Q: The target is a polymerase beta nucleotidyltransferase domain-containing protein from Methanosarcinales, with the sequence: MISKNDKLLILKYAKKYKLTRVILFGSSSERTDANDIDIGVIGLAPESFFDFCWELYRDLSKPLDVIDLSKDCLFNKLVKRDGVVLYG

The starting nanobody, numbered sequentially along its chain, is: QVQLQESGGGLVQAGGSLRLSCAASEHDLIILLSGWFRQAPGKEREFVAAIIWRRGGSYYADSVKGRFTISRDNAKRTQYLQMSSLKPEDTAVYYCAAIYRRYGPSYPNAEEYWGQGTQVTVSS

A: Every structure here is a computed model of the complex, so each binding outcome is a prediction rather than a measurement.

Q: What does Arg54Ser/Ser58Thr do in the binder's CDR2? Arg54 forms salt bridges with the target's Asp36, Asp38 and Asp65, while Ser58 only grazes target Lys71.

A: The modelled interaction is about as strong as before, so the starting design remains the running best. Ser54 hydrogen-bonds to target Asp65, and Thr58 makes no lasting contact. The salt bridges may be worth less than they appear, perhaps because charged groups must shed water to pair.

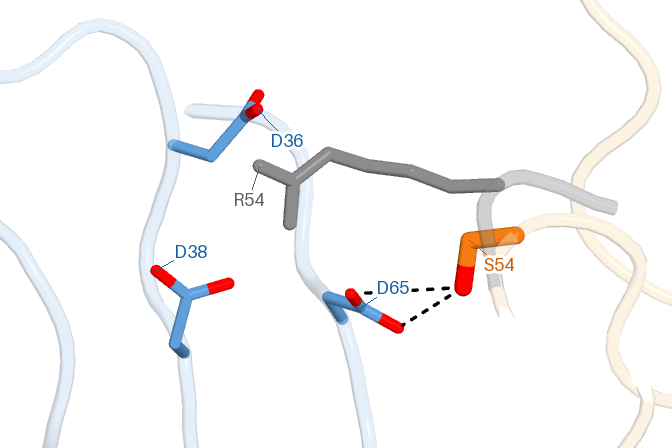
Arg54Ser is shown with the old side chain in gray, the new one in orange, and target Asp36, Asp38 and Asp65 in blue. Only one of the repeated predictions is pictured each time, with dashes for its possible hydrogen bonds; the discussion ignores those that don't recur across predictions.

Q: How about Tyr59Gly/Tyr107Thr? Tyr59 in CDR2 rests against target Phe49 and Asp68, and Tyr107 in CDR3 has no consistent partner.

A: This mutant weakens the modelled interaction and is set aside. It yields no reliable binding pose, so there are no new contacts to interpret. Losing the ring at position 59 is a plausible cause, though the paired edits leave that unproven.

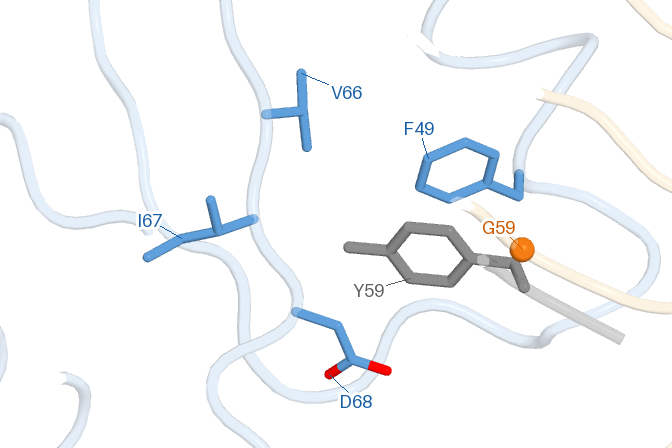
Tyr59Gly is shown with target Phe49, Val66, Ile67 and Asp68.

Q: And if that unpartnered tyrosine changes alone, as Tyr107Asp?

A: The modelled interaction holds roughly level, and the running best keeps Tyr107. Aspartate finds no regular partner either, which suggests that this side chain matters little in the starting design.

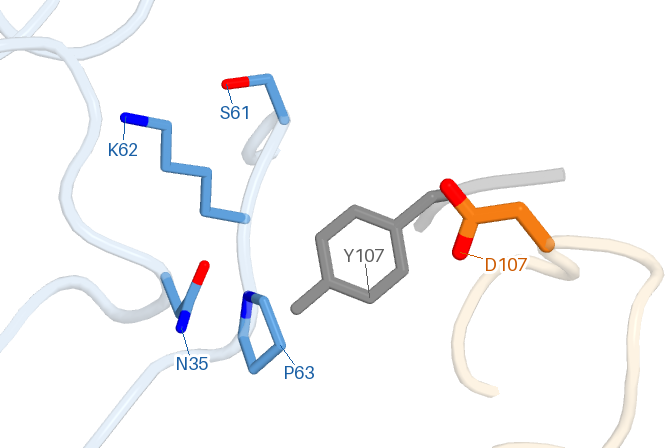
Tyr107Asp is shown with target Asn35, Ser61, Lys62 and Pro63.

Q: Asn109 in CDR3 also lacks a persistent contact. What happens with Asn109Lys?

A: The modelled interaction gets stronger, and this mutant becomes the running best. Lys109 only brushes target Arg58, itself positively charged, so the contacts do not explain the gain.

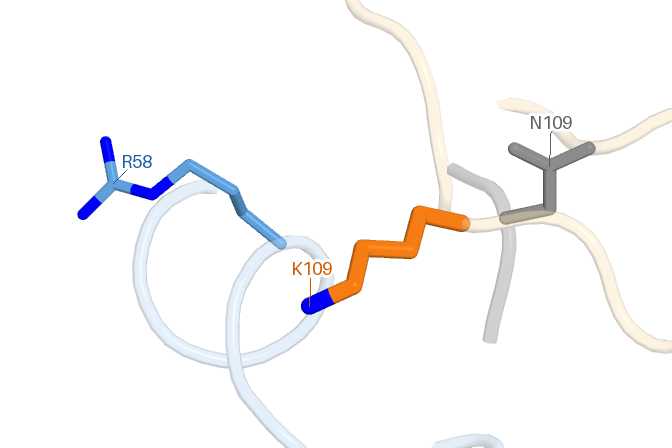
Asn109Lys is shown with target Arg58.

Q: What about Ile52Asn/Lys109Val? Ile52 in CDR2 lies against target Phe49 and Val66, and Lys109 has that glancing contact with target Arg58.

A: Together they make the modelled interaction weaker, so Ile52 and Lys109 stay. Asn52 hydrogen-bonds to target Asp65 and the backbone of Val66, while Val109 meets target Lys62 and Pro63. Binder Leu33 also shifts from target Tyr57 to Cys53. Polar bonds may be a poor trade for hydrophobic packing here, but either edit could be responsible.

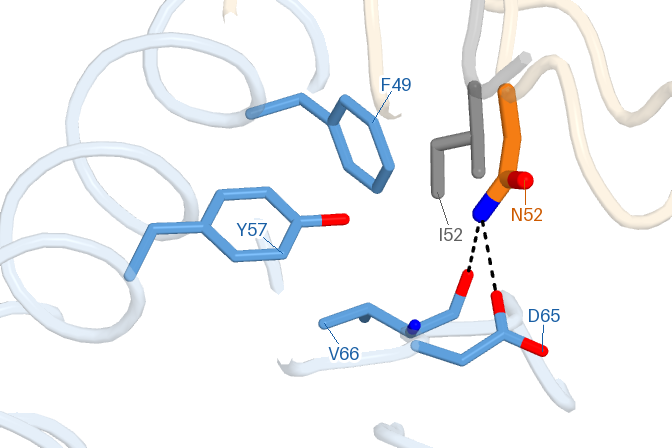
Ile52Asn is shown with target Phe49, Tyr57, Asp65 and Val66.

Q: Ala110 in CDR3 sits against target Tyr57. How does Ala110Trp fare?

A: The modelled interaction gets far weaker, and the edit is dropped. No dependable arrangement of the complex emerges. The likely reason is that a bulky indole cannot fit where a methyl group already meets the target.

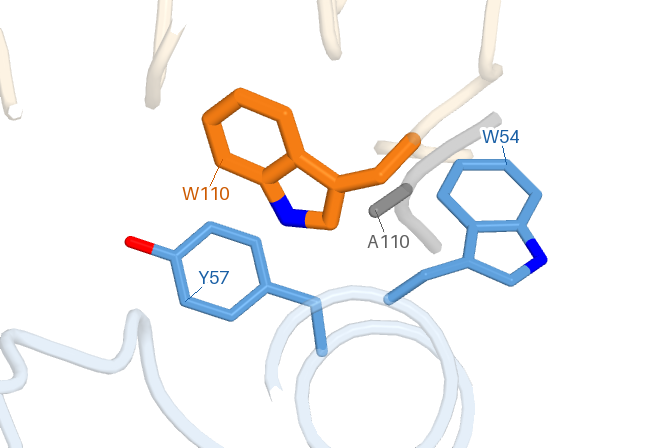
Ala110Trp is shown with target Trp54 and Tyr57.

Q: Leu32 in CDR1 leans on the same target tyrosine. What comes of Leu32Phe?

A: Leucine stays, because the modelled interaction weakens. Phe32 contacts target Tyr57 and reaches Pro63, but neighbouring binder Leu33 leaves Tyr57 for target Cys53. The larger ring may disturb the surrounding packing by more than its added contact repays.

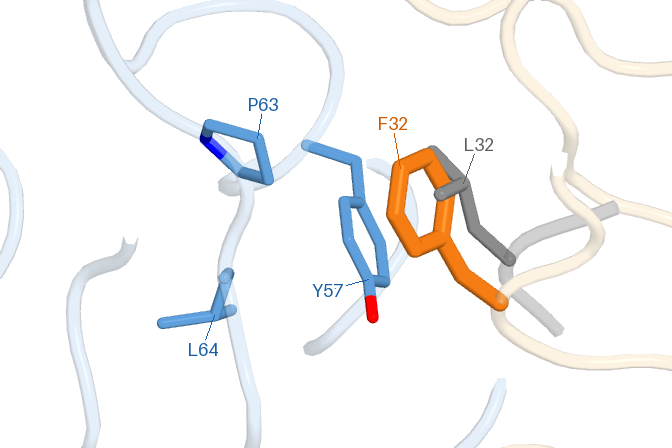
Leu32Phe is shown with target Tyr57, Pro63 and Leu64.

Q: Returning to binder Arg54 and its salt bridges to target Asp36, Asp38 and Asp65, what does Arg54His do?

A: It gives a weaker modelled interaction and is not kept. His54 hydrogen-bonds to target Asp36, and binder Ile99 loses touch with target Tyr57. Since serine is tolerated here in the earlier paired mutant, lost charge alone seems an unlikely explanation. The rigid ring may sit awkwardly, and unlike serine it does not engage Asp65.

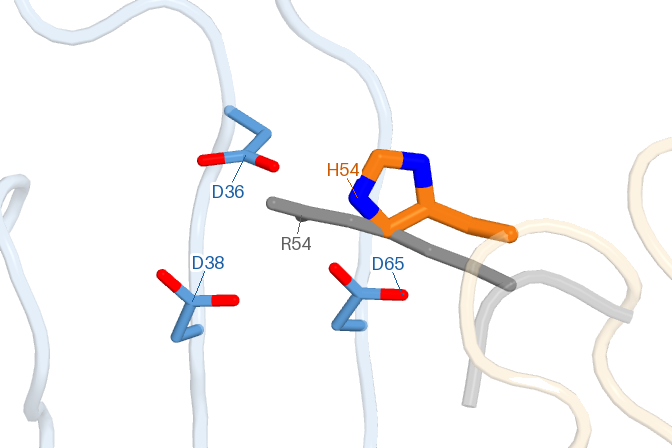
Arg54His is shown with target Asp36, Asp38 and Asp65.

Q: In the running best, Leu33 of CDR1 touches target Phe50 and Tyr57. Does Leu33Val change anything?

A: The modelled interaction is essentially unchanged, and Leu33 is retained. Valine keeps both aromatic partners and adds target Cys53, which binder Ile99 now touches too. A smaller aliphatic residue seems able to cover this helical face about equally well.

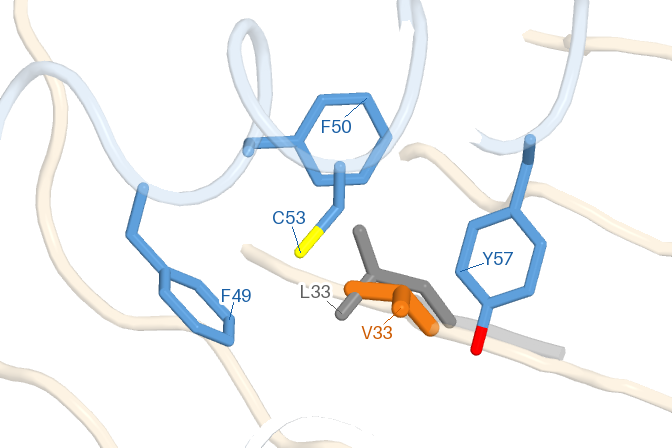
Leu33Val is shown with target Phe49, Phe50, Cys53 and Tyr57.

Q: Nearby in CDR1, Gly35 scarcely reaches target Phe50. What is the effect of Gly35Thr?

A: The modelled interaction gets weaker, so glycine remains. Thr35 presses against Phe50 and binder Ser58 gains a backbone hydrogen bond to target Lys71, but binder Leu33 comes off target Tyr57. Filling the space beside Phe50 may nudge the target helix out of its preferred seat.

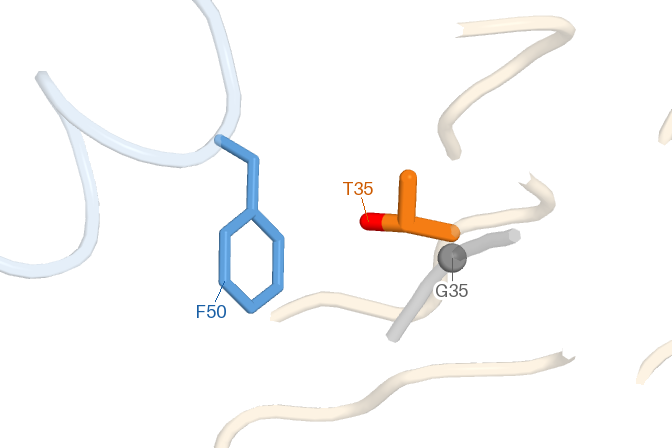
Gly35Thr is shown with target Phe50.

Q: Ile99 in CDR3 contacts target Phe50, Trp54 and Tyr57. How does Ile99Val compare?

A: It strengthens the modelled interaction and joins Lys109 in the running best. Val99 keeps Phe50 and Trp54 but gives up Tyr57, while binder Leu33 gains target Cys53 and Trp54. Removing one carbon probably lets the neighbouring side chains settle more closely against the helix.

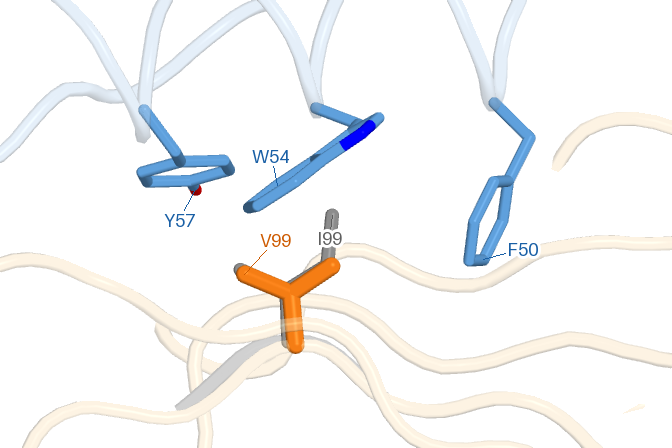
Ile99Val is shown with target Phe50, Trp54 and Tyr57.

Q: Binder Tyr59 now lies against target Pro46, Phe49 and Asp68, and hydrogen-bonds to that aspartate. What follows from Tyr59Asp?

A: A weaker modelled interaction results, and tyrosine stays. Asp59 still touches Pro46 and Phe49, but the hydrogen bond is gone and its negative charge sits close to Asp68. Repulsion probably adds to the cost of losing the ring, a loss shared by the earlier glycine mutant.

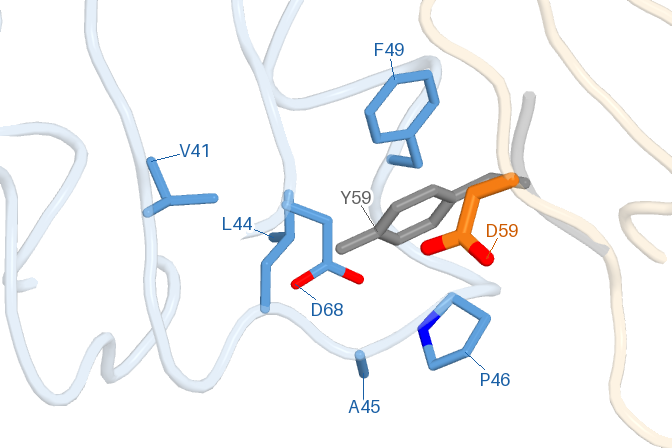
Tyr59Asp is shown with target residues including Pro46, Phe49 and Asp68.

Q: Arg55 in CDR2 forms salt bridges with target Asp38 and Asp65 and rests against the latter. What about Arg55Asn?

A: There is little difference in the modelled interaction, so the running best keeps arginine. Asn55 hydrogen-bonds to target Asp65 and the backbone of Val66. These neutral bonds may compensate for the missing salt bridges.

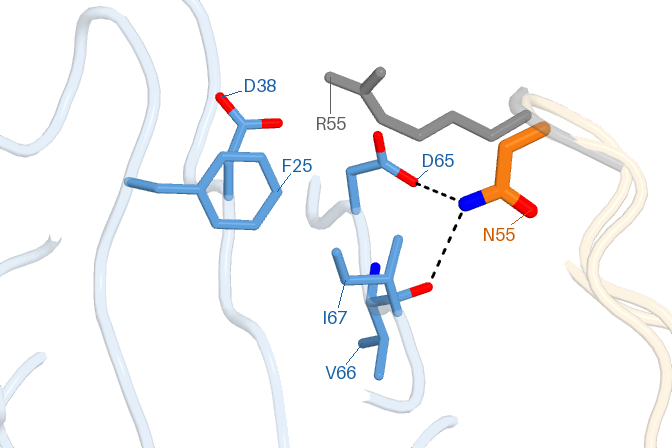
Arg55Asn is shown with target Phe25, Asp38, Asp65, Val66 and Ile67.

Q: Glu112 in CDR3 touches target Trp54 and sits near the like charge of target Asp51. How does Glu112Asp turn out?

A: The modelled interaction weakens, and the edit is discarded. Asp112 still touches Trp54, although it is no longer close to Asp51. Its shorter chain may offer the indole less nonpolar surface while still placing a charge beside it.

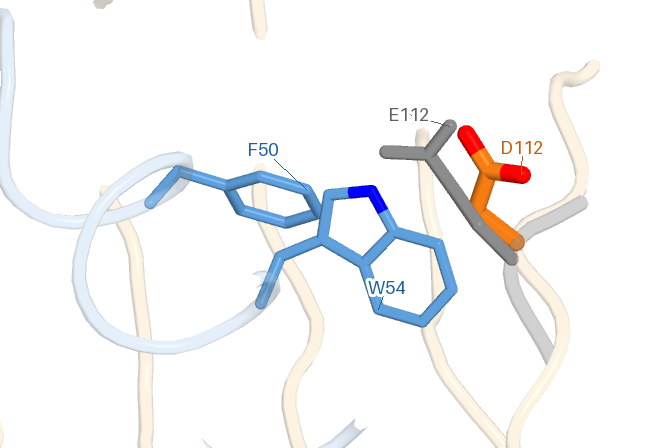
Glu112Asp is shown with target Phe50 and Trp54.

Q: Binder Ala110 still sits against target Tyr57. What does Ala110Leu do?

A: It makes the modelled interaction much weaker, so alanine remains. Leu110 contacts target Trp54 and Tyr57, and binder Ile52 picks up target Asp65. However, binder Tyr107 loses a contact with target Ser61 that is present in the running best. As with tryptophan, bulk here probably forces CDR3 out of position.

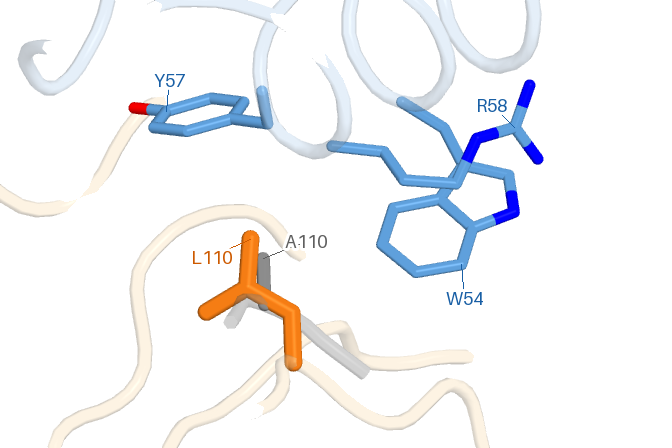
Ala110Leu is shown with target Trp54, Tyr57 and Arg58.

Q: What happens with Arg55Lys, at the binder arginine that pairs with target Asp38 and Asp65?

A: The modelled interaction gets weaker, and Arg55 stays. Lysine makes the same salt bridges and also rests against Asp65, so the contacts leave the loss unexplained. Given that neutral asparagine is tolerated, positive charge alone does not seem to decide this position.

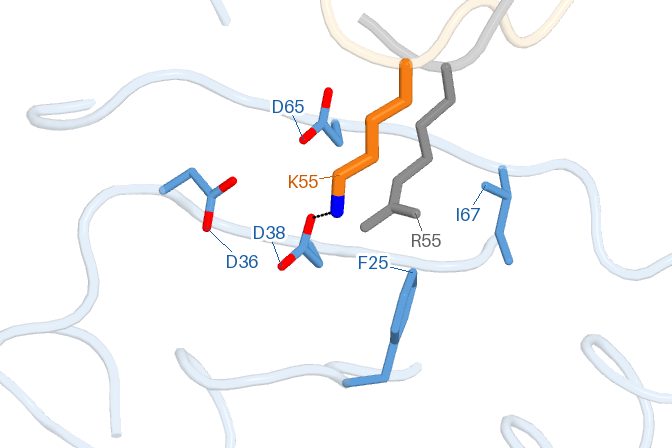
Arg55Lys is shown with target Phe25, Asp36, Asp38, Asp65 and Ile67.

Q: Arg101 in CDR3 makes only faint contact with target Tyr57. How does Arg101Ile fare?

A: The modelled interaction becomes far weaker, and arginine is retained. Ile101 has no stable target contact, and binder Tyr107 again loses target Ser61. Arginine may support the loop's shape, though the contacts alone do not account for so large a loss.

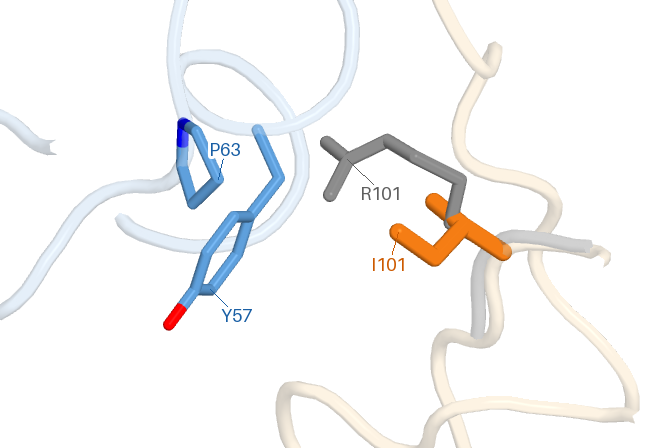
Arg101Ile is shown with target Tyr57 and Pro63.

Q: What about Leu33Ile/Glu112Leu? Binder Leu33 now touches target Phe50, Cys53, Trp54 and Tyr57, while Glu112 lies on target Trp54 near Asp51.

A: With this pair the modelled interaction gets stronger, and both edits enter the running best. Ile33 keeps all those partners except Trp54, and Leu112 covers target Phe50 and Trp54. Binder Val99 reaches target Tyr57, and binder Ser58 gains a backbone hydrogen bond to target Lys71. Replacing a repelled charge with a hydrophobic group plausibly suits this aromatic patch, but neither edit appears alone, so the credit belongs to the pair.

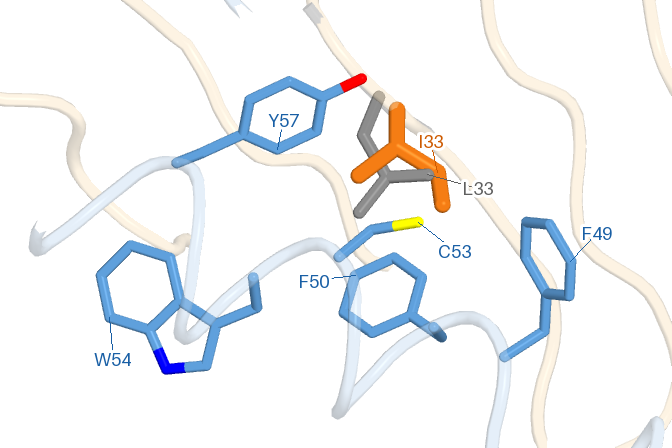
Leu33Ile is shown with target Phe49, Phe50, Cys53, Trp54 and Tyr57.

Q: And Ala110Gly, which removes the binder methyl group resting on target Tyr57?

A: The modelled interaction strengthens, making this mutant the running best. Gly110 forms a backbone-to-backbone hydrogen bond with Tyr57. Binder Arg101 gains target Pro63, and binder Pro108 gains target Ser61 and Lys62. In CDR2, Ile52 leaves target Val66, Arg54 loses its salt bridge to target Asp36, and Arg55 no longer packs against target Asp65, though their salt bridge remains. Glycine probably lets CDR3 draw closer to the target, which fits the large losses with leucine and tryptophan.

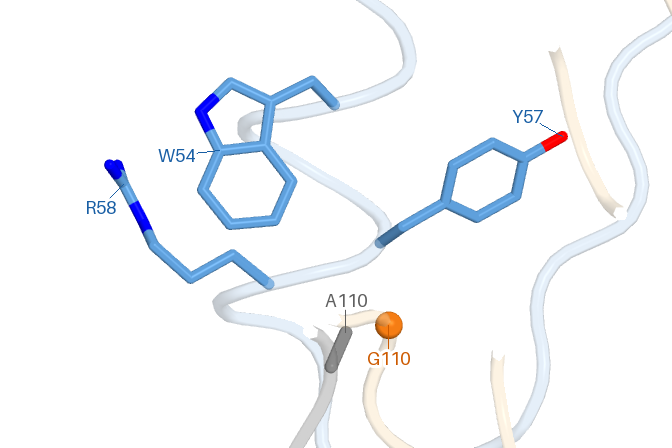
Ala110Gly is shown with target Trp54, Tyr57 and Arg58.

Q: Which design comes out best overall?

A: It is the one carrying Leu33Ile/Ile99Val/Asn109Lys/Ala110Gly/Glu112Leu. Its modelled interaction is far stronger than that of the starting design, and its interface is predicted with confidence.

Its sequence is: QVQLQESGGGLVQAGGSLRLSCAASEHDLIILISGWFRQAPGKEREFVAAIIWRRGGSYYADSVKGRFTISRDNAKRTQYLQMSSLKPEDTAVYYCAAVYRRYGPSYPKGELYWGQGTQVTVSS

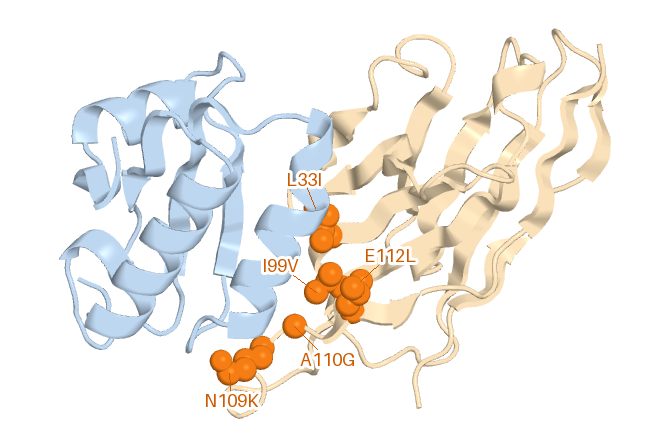
The whole final complex is shown with the target in pale blue, the binder in pale orange, and side chains that differ from the start as orange spheres.

Q: What does this target want from a binder?

A: The predictions favor a closely fitted hydrophobic surface against the target helix bearing Phe50, Cys53, Trp54 and Tyr57. Binder Leu32, Ile33, Val99 and Leu112 supply moderately sized aliphatic side chains, with Phe37, Ala50 and Ala97 also surrounding target Phe50. Alongside them, binder Phe47 covers target Pro46 and Glu47, and binder Ile52 meets target Phe49. Tyrosine suits binder position 59, where it combines ring packing with a hydrogen bond to target Asp68.

In CDR3, the predictions favor glycine at 110, arginine at 101 and lysine at 109. In the final model, Lys109 lies against target Arg58 and hydrogen-bonds to the backbone of target Asp59 and Leu60, while binder Pro108 rests on the target loop from Ser61 to Pro63. Binder positions 54 and 55 keep arginines paired with target Asp65, although small polar residues that hydrogen-bond to it do about as well.

The predictions argue most strongly against bulk at binder position 110 and isoleucine at 101. They also disfavor phenylalanine at 32, threonine at 35, histidine at 54, lysine at 55, and aspartate at 59 or 112. Around the target's aromatic helix, they favor leaving room for a close approach over enlarging side chains to add contacts.